# Substitutions in a nanobody against a hydrophobin from Magnaporthaceae

The target was a hydrophobin from Magnaporthaceae, possibly one domain of it: MFKSTILALGAVALLGGQAAAFNTCEANRIYCGYELIEQPEPDRTLWTIRVNAALTRAGQTPITVDKQIQSRFRCNTDRVSLTFVNFCLSTPGSFCQPRDNQACNGIDSCCLPV

The starting nanobody, our first template, was: DVQLVESGGGLVQPGGSLRLSCAASGDIFRIIMSGWYRQAPGKQRELVATIFSSGSTLYADSVKGRFTISRDNAKNTVYLQMNSLRPEDTAVYYCNALIKRSSGSIDPYWGQGTLVTVSS

Co-folded model of the target and the binder:
């Protein structure tokens, strides 16, 4: 029994039958904060702590809800911690696009319009 | 295309209530998330409340317990119930939404804003 097996069980939708637990991210991929935080508990609290840690580390204080949800975060290689990339609302009218938006590249979130 | 139209702003005394509405119309396949921002004179625009497609909500700390975001999916309309209003809530309130259209395109949309004035 290995840690990755436990993480896979946490990521697989075996619990509840309809939605997978989401407690690890894909290494090196870039997420909008809302893609991480918009989860059932306890994963919402887990990702909120991780997002806030990344914001604090990047000097993005005081932490606001728009910085939590409209910022881009890189998933670090440990698949649990995050690195702040940028805040999309720094550009007026811009909004963090989800990872699957083809207008970005279909794999990483981006801010649009630029 | 998509259009967002706010309504319900106005002048209200401290301690009063207002209900804002934001109706979305046009080519809407799915609303990914929607919410309310506000901008007071001389200040940066700030998030007030967000509602996700799941029904989950988030609020700015300054409005928690006083404001409630809700939606009517049949009408593509998002509401902001504002209670216990204070002079510092005075701002232009903007709704926004991240919307997937029938083409599959996902884009942000913003309303033109509605003014809320809280004044004795």
């Amino acid at each position: 029994m290995f840690k990755s097996t436990i993480l896979a069980l946490g990521a697989v939708a075996l619990l509840g039958g309809q939605a997978a637990a989401f407690n690890t991210c894909e290494a090196n991929r870039i997420y909008c904060g809302y893609e991480l935080i918009e989860q059932p508990e306890p994963d919402r609290t887990l990702w909120t702590i991780r997002v806030n840690a990344a914001l604090t580390r990047a000097g993005q204080t005081p932490i606001t809800v728009d910085k939590q949800i409209q910022s881009r975060f890189r998933c670090n290689t440990d698949r649990v911690s995050l690195t702040f990339v940028n805040f999309c609302l720094s550009t007026p009218g811009s909004f963090c696009q989800p990872r699957d938006n083809q207008a970005c590249n279909g794999i990483d979130s981006c801010c649009l319009p630029v | 295309d998509v259009q967002l139209v706010e309504s319900g702003g106005g002048l209200v005394q401290p301690g009063g209530s207002l209900r804002l509405s934001c109706a979305a119309s046009g080519d809407i396949f799915r609303i990914i998330m929607s919410g309310w921002y506000r901008q007071a004179p001389g200040k940066q625009r700030e998030l007030v409340a967000t509602i996700f497609s799941s029904g989950s909500t988030l609020y700015a700390d300054s409005v928690k317990g006083r404001f409630t975001i809700s939606r009517d999916n049949a009408k593509n309309t998002v509401y902001l119930q504002m209670n216990s209003l204070r002079p510092e809530d005075t701002a232009v309130y903007y709704c926004n939404a991240l919307i997937k259209r029938s083409s599959g395109s996902i884009d942000p949309y913003w309303g033109q804003g509605t003014l809320v004035t809280v004044s004795s």

Structures and outcomes here are all computed: each verdict is a predicted change in binding, and nothing was measured.

## F52K with Y59V

The first candidate changed two CDR2 residues of the binder, numbered sequentially along the chain shown. F52 lay against the target's Y34 and E38, while Y59 only grazed V65. F52K put a charged, flexible chain in place of an aromatic ring, and Y59V removed a second ring.

Together, F52K and Y59V were predicted to leave the binder's hold on the target much looser than the template's. The model gave no dependable placement, so there were no new contacts to read. Losing the greasy contact of F52 with Y34 may have contributed, but the pair can't be separated. The template stayed as it was.

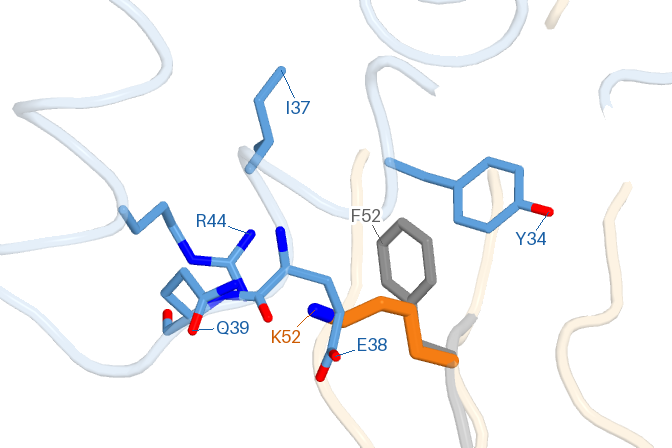
F52K laid onto the earlier design's pose, with the old side chain in gray, the new one in orange and the target's Y34, I37, E38, Q39 and R44 in blue. Throughout, dashed lines are the polar contacts of just the one model drawn; the description keeps to bonds found in a majority of the models.

## F52T with L58M

Position 52 came up again, this time as threonine, which is small and partly polar. Its partner was L58M, also in CDR2, where L58 rested against the target's V65. Methionine is still hydrophobic, but more flexible than leucine.

Put simply, this pair was predicted to make the binder stick to the target far less tightly. Again the computed pose was too uncertain to interpret. Threonine offers less hydrophobic surface to Y34 than phenylalanine does, which is a plausible part of the cause. The template was kept.

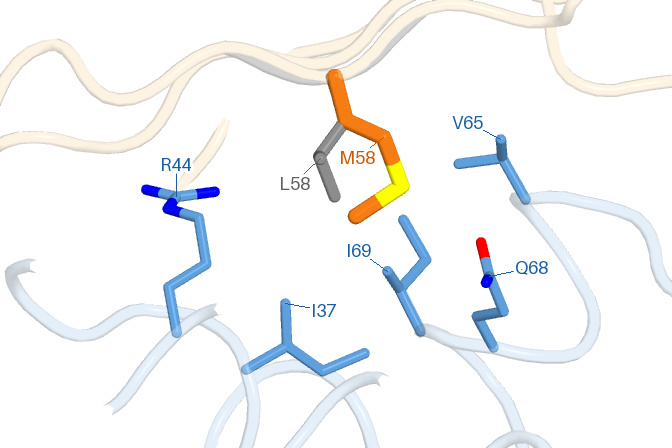
L58M laid onto the earlier design's pose, with the target's I37, R44, V65, Q68 and I69.

## M33K with S56D

The next candidate paired a CDR1 substitution with one in CDR2. M33 sat against two aromatic residues of the target, Y34 and F95. S56 made a hydrogen bond to R44. M33K brought in a positive charge, and S56D a negative one.

The two substitutions appeared, in the prediction, to impair binding severely. No reliable interface came out of the modelling. On charge alone, D56 should have suited R44, so the likelier trouble is a charged lysine replacing methionine beside Y34 and F95. That remains an inference, since neither change was tested alone. The template did not move.

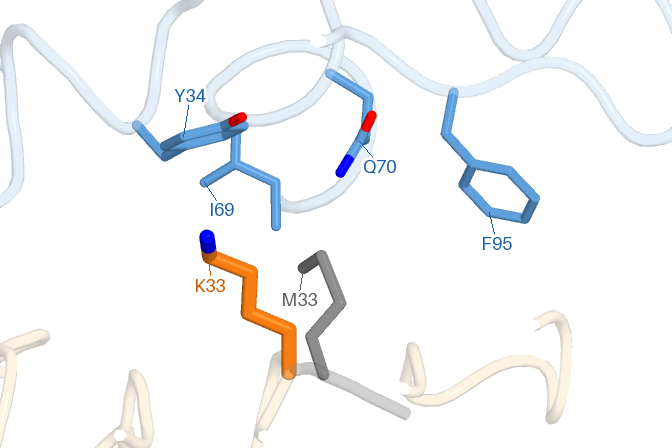
M33K, with the target's Y34, I69, Q70 and F95.

## S56G

Here was a single substitution. The same S56, with its hydrogen bond to the target's R44, became glycine, which has no side chain to offer.

S56G in the binder was expected to leave affinity for the target about where it was. G56 made only marginal contact with R44. So the serine's hydrogen bond was probably contributing little to the predicted binding. With no gain to carry forward, the template still had S56.

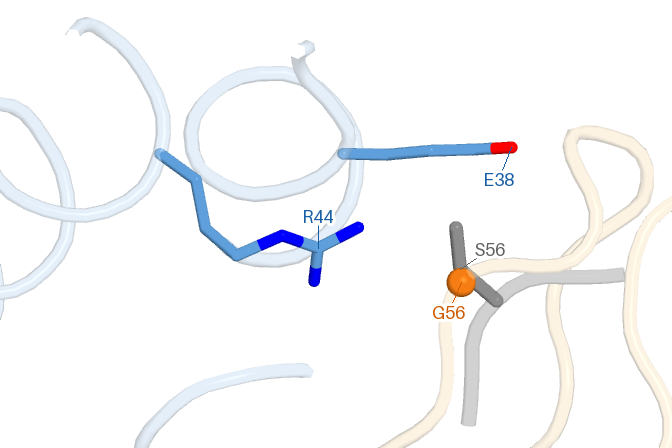
S56G, with the target's E38 and R44.

## S56W with L58Y

Now two large aromatic residues went into CDR2 at once: S56W, replacing the serine that bonded to R44, and L58Y, replacing the leucine that covered V65.

With both in place, affinity for the target would probably decrease, according to the prediction. Yet the contacts looked rich. W56 lay against E38 and R44. Y58 touched I37 and R44, with side-chain hydrogen bonds to R44 and to the backbone of I37, and the binder's W110 reached G93. What went missing was the contact of L58 with V65. That may matter, but the contact list as a whole doesn't explain the result. The template was unchanged.

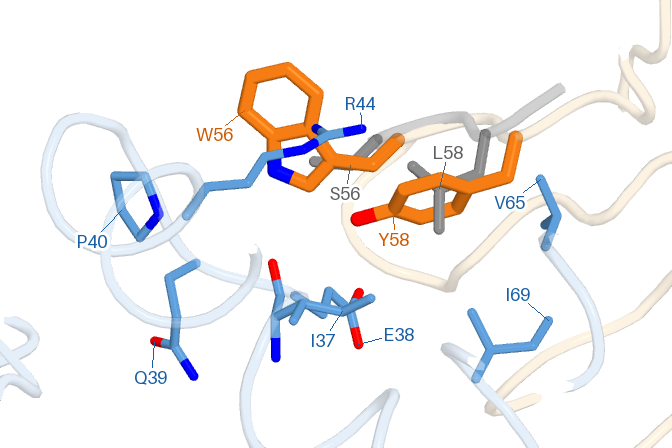
L58Y and S56W, with the target's I37, E38, Q39, P40, R44, V65 and I69.

## F52R with L98S

This candidate joined CDR2 to CDR3. F52, against Y34 and E38, became arginine; L98, against the target's F95, became serine.

Binding of the target after F52R and L98S was predicted to deteriorate badly. The model could not settle on an interface. Both substitutions traded hydrophobic surface for polar or charged groups beside aromatic target residues, and that is a reasonable suspicion for the pair, though not for either one alone. Both changes were dropped.

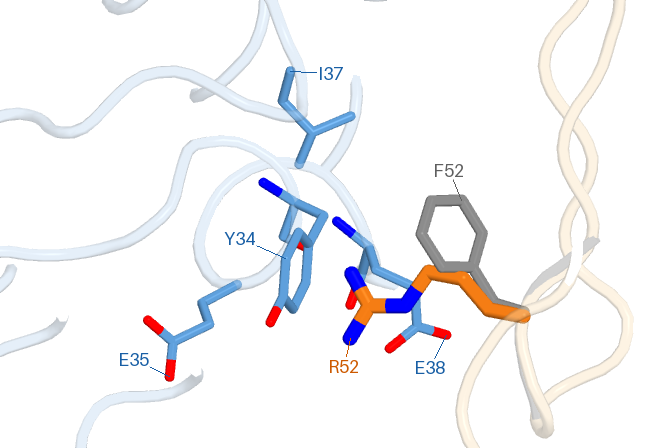
F52R laid onto the earlier design's pose, with the target's Y34, E35, I37 and E38.

## M33W with S56L

M33, resting on the target's Y34 and F95, became tryptophan. S56, bonded to R44, became leucine. Both positions had been tried before, with quite different chemistry.

M33W and S56L were predicted to leave the binder's hold on the target far tighter than the template's. W33 contacted Y34, Q70 and F95, and L56 covered E38 and R44. Y37 now met F95 and F52 met I69, while L98 lost F95 and I106 lost its backbone hydrogen bond to N101. The broad aromatic surface of tryptophan probably suits Y34 and F95, but the pair shares the credit. W33 and L56 went into the template.

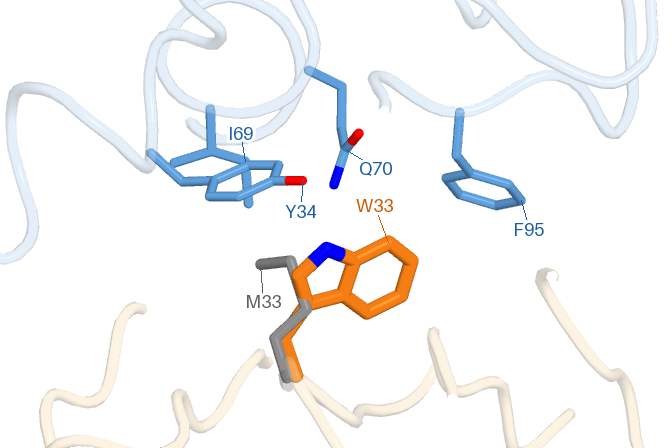
M33W, with the target's Y34, I69, Q70 and F95.

## W33L with L56G

Starting from that new template, W33 became leucine and L56 became glycine, so both of the recently changed positions got smaller.

Put simply, these two changes were predicted to make the binder stick to the target less tightly. L33 kept Y34 but not Q70 or F95, and G56 hardly met R44. I32 gained Y34, L47 gained I69 and F52 gained I37, but Y37 lost F95 and S54 lost its hydrogen bonds to E38. The lost hydrophobic surface is the simplest explanation. W33 and L56 stayed.

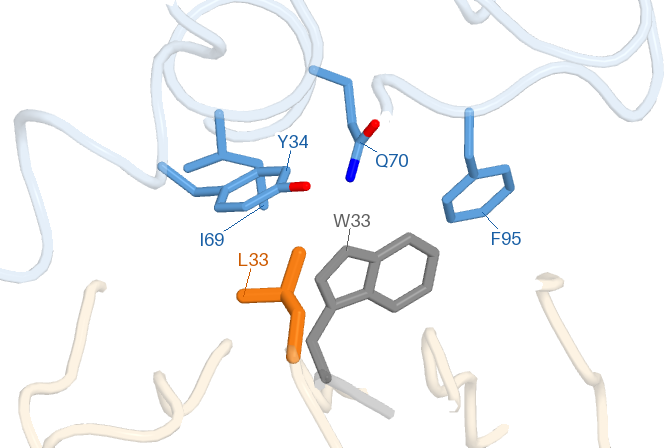
W33L, with the target's Y34, I69, Q70 and F95.

## S54D with L58P

In the template, S54 hydrogen-bonded to the target's E38 through both its backbone and its side chain. S54D gave that position a negative charge. L58P put a rigid proline where leucine met V65.

This pair appeared to impair binding to the target by a wide margin, as predicted. No trustworthy pose emerged. D54 would face E38 with like charge, which probably repels, though proline at 58 may have done harm too. The template was untouched.

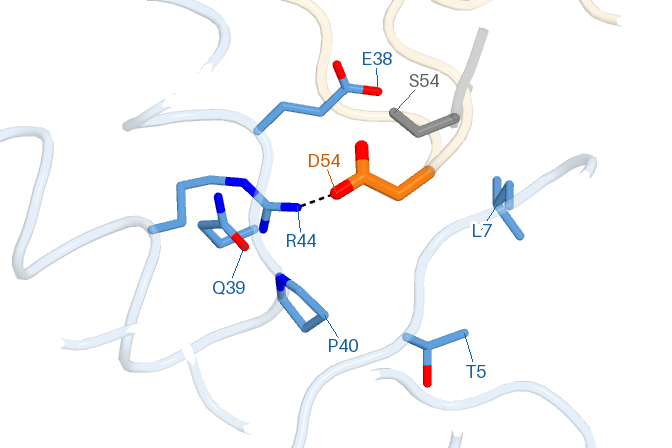
S54D, with the target's T5, L7, E38, Q39, P40 and R44.

## L56I with K100R

L56, lying on E38 and R44, became isoleucine, a close relative. In CDR3, K100, which had no steady contact with the target, became arginine and so kept its positive charge.

L56I and K100R were expected to raise affinity for the target. I56 touched E38, Q39 and R44, and the binder's R100 formed a salt bridge with the target's D100. S54 lost its backbone hydrogen bond to E38. The opposite charges of R100 and D100 offer a natural reason, but the gain belongs to the pair. Both were carried forward.

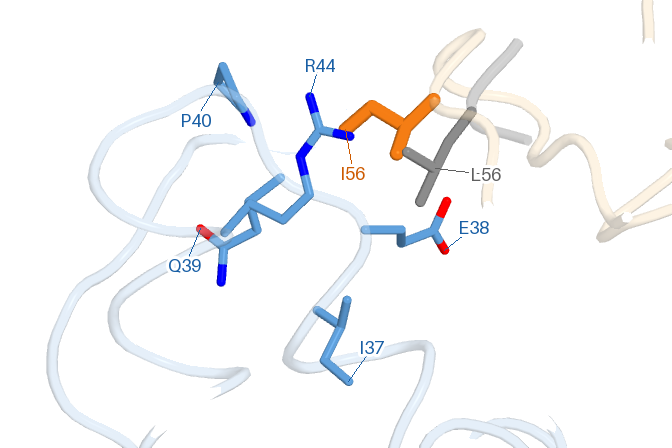
L56I, with the target's I37, E38, Q39, P40 and R44.

## R30P with I106V

R30, in CDR1, had no steady contact with the target. It became proline. I106, in CDR3, rested on P98 and N101, and became the slightly shorter valine.

In the event of both changes, affinity for the target would probably decrease greatly, by the prediction. Yet V106 kept P98 and N101, and P30 still touched nothing steadily. The only listed loss was Y37's contact with D66. These contacts don't account for so large a drop. The template kept R30 and I106.

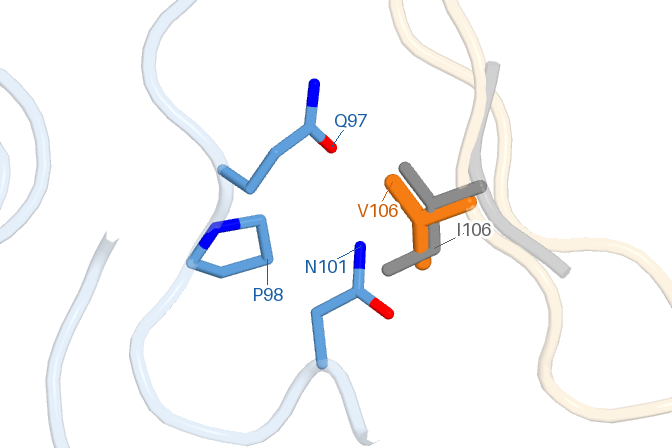
I106V, with the target's Q97, P98 and N101.

## W33M with I56G

This candidate put methionine back in place of W33, which was touching Y34 and F95. It also removed the side chain of I56, which lay on E38, Q39 and R44.

Binding of the target after W33M and I56G was predicted to deteriorate severely. M33 still reached Y34 and F95, but G56 had no steady contact. Y37 lost its hydrogen bond to D66 and its contact with F95, and I32 lost P98. L98 regained F95, and I106 its backbone bond to N101. Reduced hydrophobic cover is a likely cause. W33 and I56 remained.

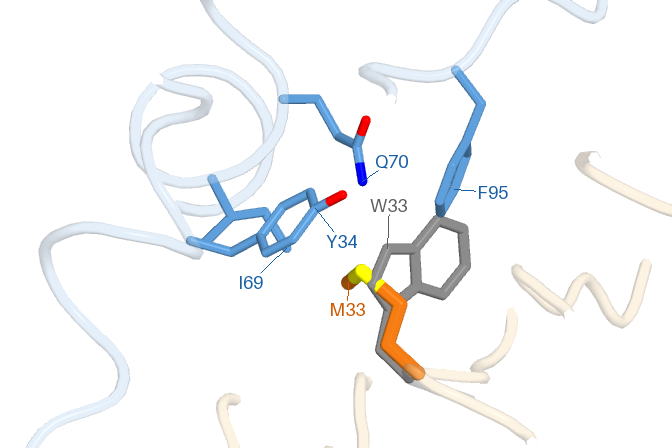
W33M, with the target's Y34, I69, Q70 and F95.

## F52L

F52 returned on its own. In this template it lay against the target's Y34, E38 and I69, and leucine replaced it: still hydrophobic, but smaller and without a ring.

F52L was predicted to leave the binder's hold on the target tighter than the template's. L52 kept Y34 and E38 but gave up I69. Beside it, S53 gained hydrogen bonds to E38 from both backbone and side chain, and S54 gained one from its backbone. The smaller residue may have let these serines approach E38. L52 joined the template.

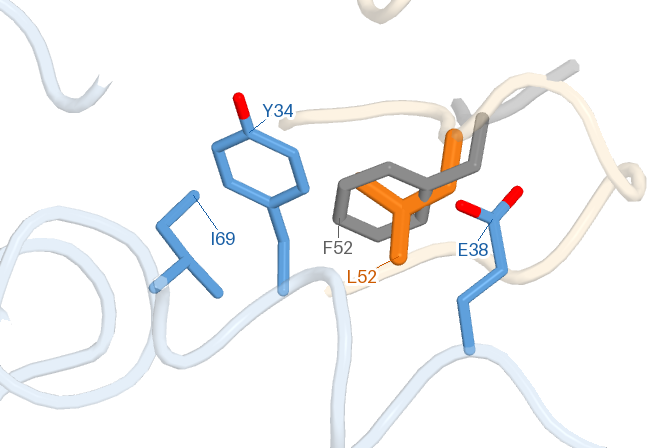
F52L, with the target's Y34, E38 and I69.

## W33M with I56G, on the L52 template

The earlier pair was then tried on the new template. W33 was touching Y34, Q70 and F95, and I56 was touching E38, Q39 and R44.

Put simply, W33M and I56G were again predicted to make the binder stick to the target far less tightly. M33 held only Y34, and G56 scarcely met R44. I32 lost Y34 and P98, and L52 lost Y34, while N96 gained F95. As before, lost hydrophobic contact is the likeliest reading. The template stood.

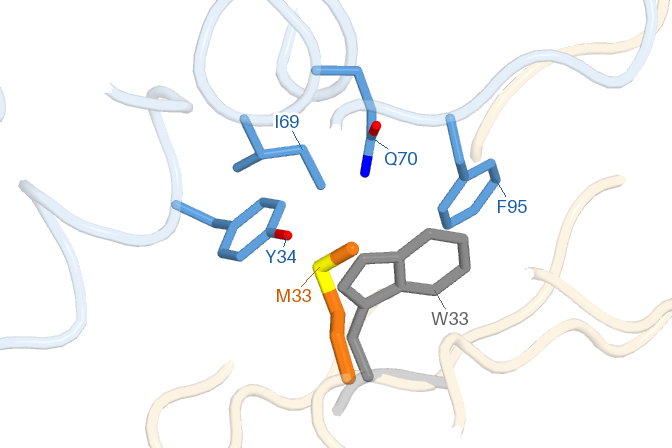
W33M, with the target's Y34, I69, Q70 and F95.

## T50E with I106Y

In CDR2, T50 sat against the target's I69, and glutamate replaced it. In CDR3, I106, on P98 and N101, became tyrosine.

T50E and I106Y appeared, in the prediction, to impair binding to the target. Y106 kept both neighbors and added a hydrogen bond to D100, and N96 gained F95. E50 still touched I69, but I32 lost P98 and P108 lost P113. A charge beside hydrophobic I69 is a poor match and may have outweighed the new bond. Neither change was kept.

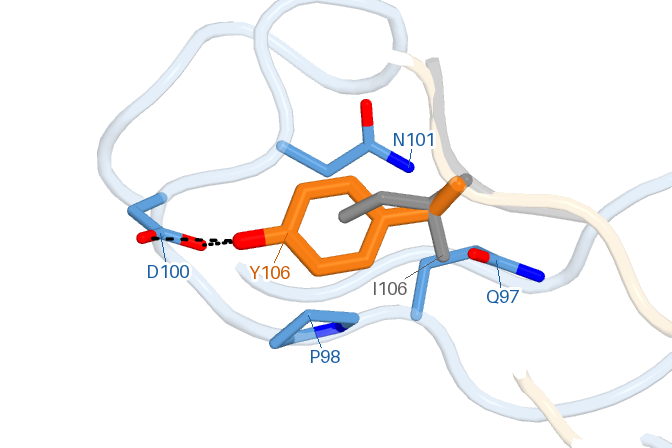
I106Y, with the target's Q97, P98, D100 and N101.

## S53V with L58I

S53 was bonding to E38 through backbone and side chain, and S53V left nothing polar on that side chain. L58I exchanged one hydrophobic residue for another against V65.

These changes were expected to lower affinity for the target. V53 kept only the backbone hydrogen bond, while I58 still covered V65. The missing side-chain bond fits the result, though L58I can't be cleared. S53 and L58 stayed.

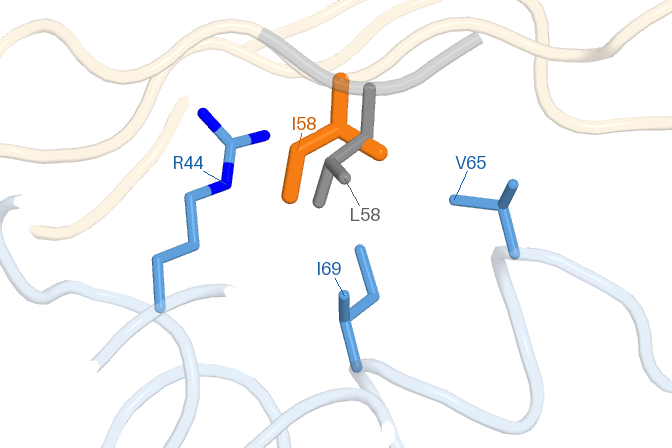
L58I, with the target's R44, V65 and I69.

## L98E

In this template, L98 made only light contact with the target's Y34, C96, Q97 and P98. Glutamate replaced it, alone.

In the event of L98E, affinity for the target would probably decrease, the prediction said. E98 did form hydrogen bonds to Y34 and Q97, but I32 lost P98. Placing a charge near F95 and P98 probably cost more than those bonds returned. L98 was retained.

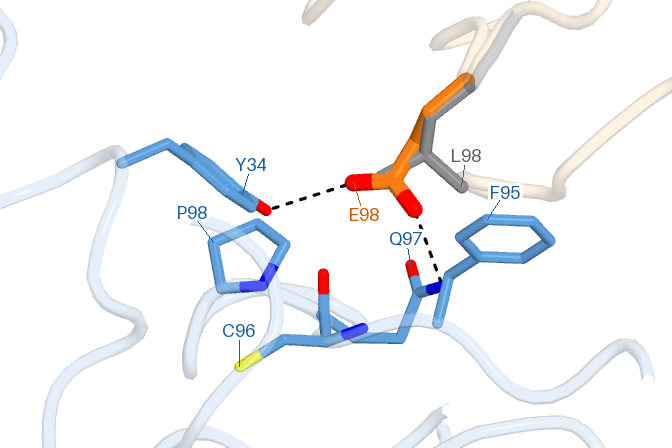
L98E, with the target's Y34, F95, C96, Q97 and P98.

## The final design

The overall best was the template reached with F52L. It carried W33, L52, I56 and R100, and was predicted to bind far better than the start: DVQLVESGGGLVQPGGSLRLSCAASGDIFRIIWSGWYRQAPGKQRELVATILSSGITLYADSVKGRFTISRDNAKNTVYLQMNSLRPEDTAVYYCNALIRRSSGSIDPYWGQGTLVTVSS

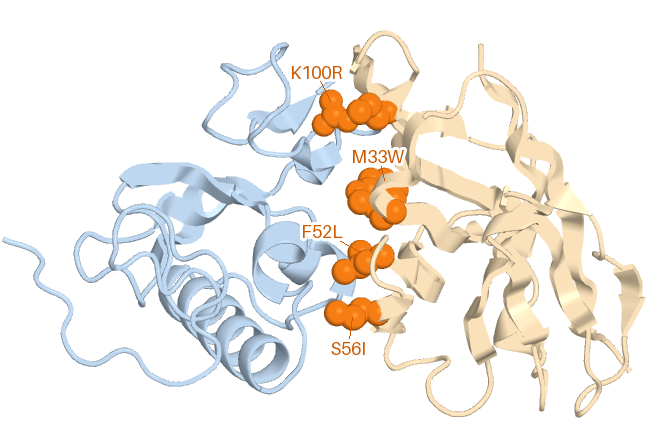
The whole final complex, with the target in pale blue, the binder in pale orange and the side chains that differ from the start as orange spheres.

## What this target wants from a binder

The predictions favor a hydrophobic center with polar contacts around it. At 33, they favor tryptophan against Y34, Q70 and F95; lysine, leucine and methionine all fared worse in pairs. At 52, leucine beat phenylalanine on its own, while lysine, threonine and arginine went with large losses in pairs.

At 56, isoleucine over E38, Q39 and R44 is the best choice so far, but its gain came alongside K100R. Serine and glycine were about equal in the starting design. At 58, keep leucine on V65: methionine, tyrosine, proline and isoleucine all sat in weaker pairs.

Serines at 53 and 54 suit E38 through hydrogen bonds, and a negative charge there is best avoided. Arginine at 100 is a sensible partner for the target's D100, though its share of the gain is unproven. Keep leucine at 98, where glutamate alone was worse, and isoleucine at 106, where valine and tyrosine came only in losing pairs.

Above all, be wary of putting charge against Y34, F95 or I69, and don't judge a design by its number of contacts: some candidates gained hydrogen bonds and were still predicted to bind less well.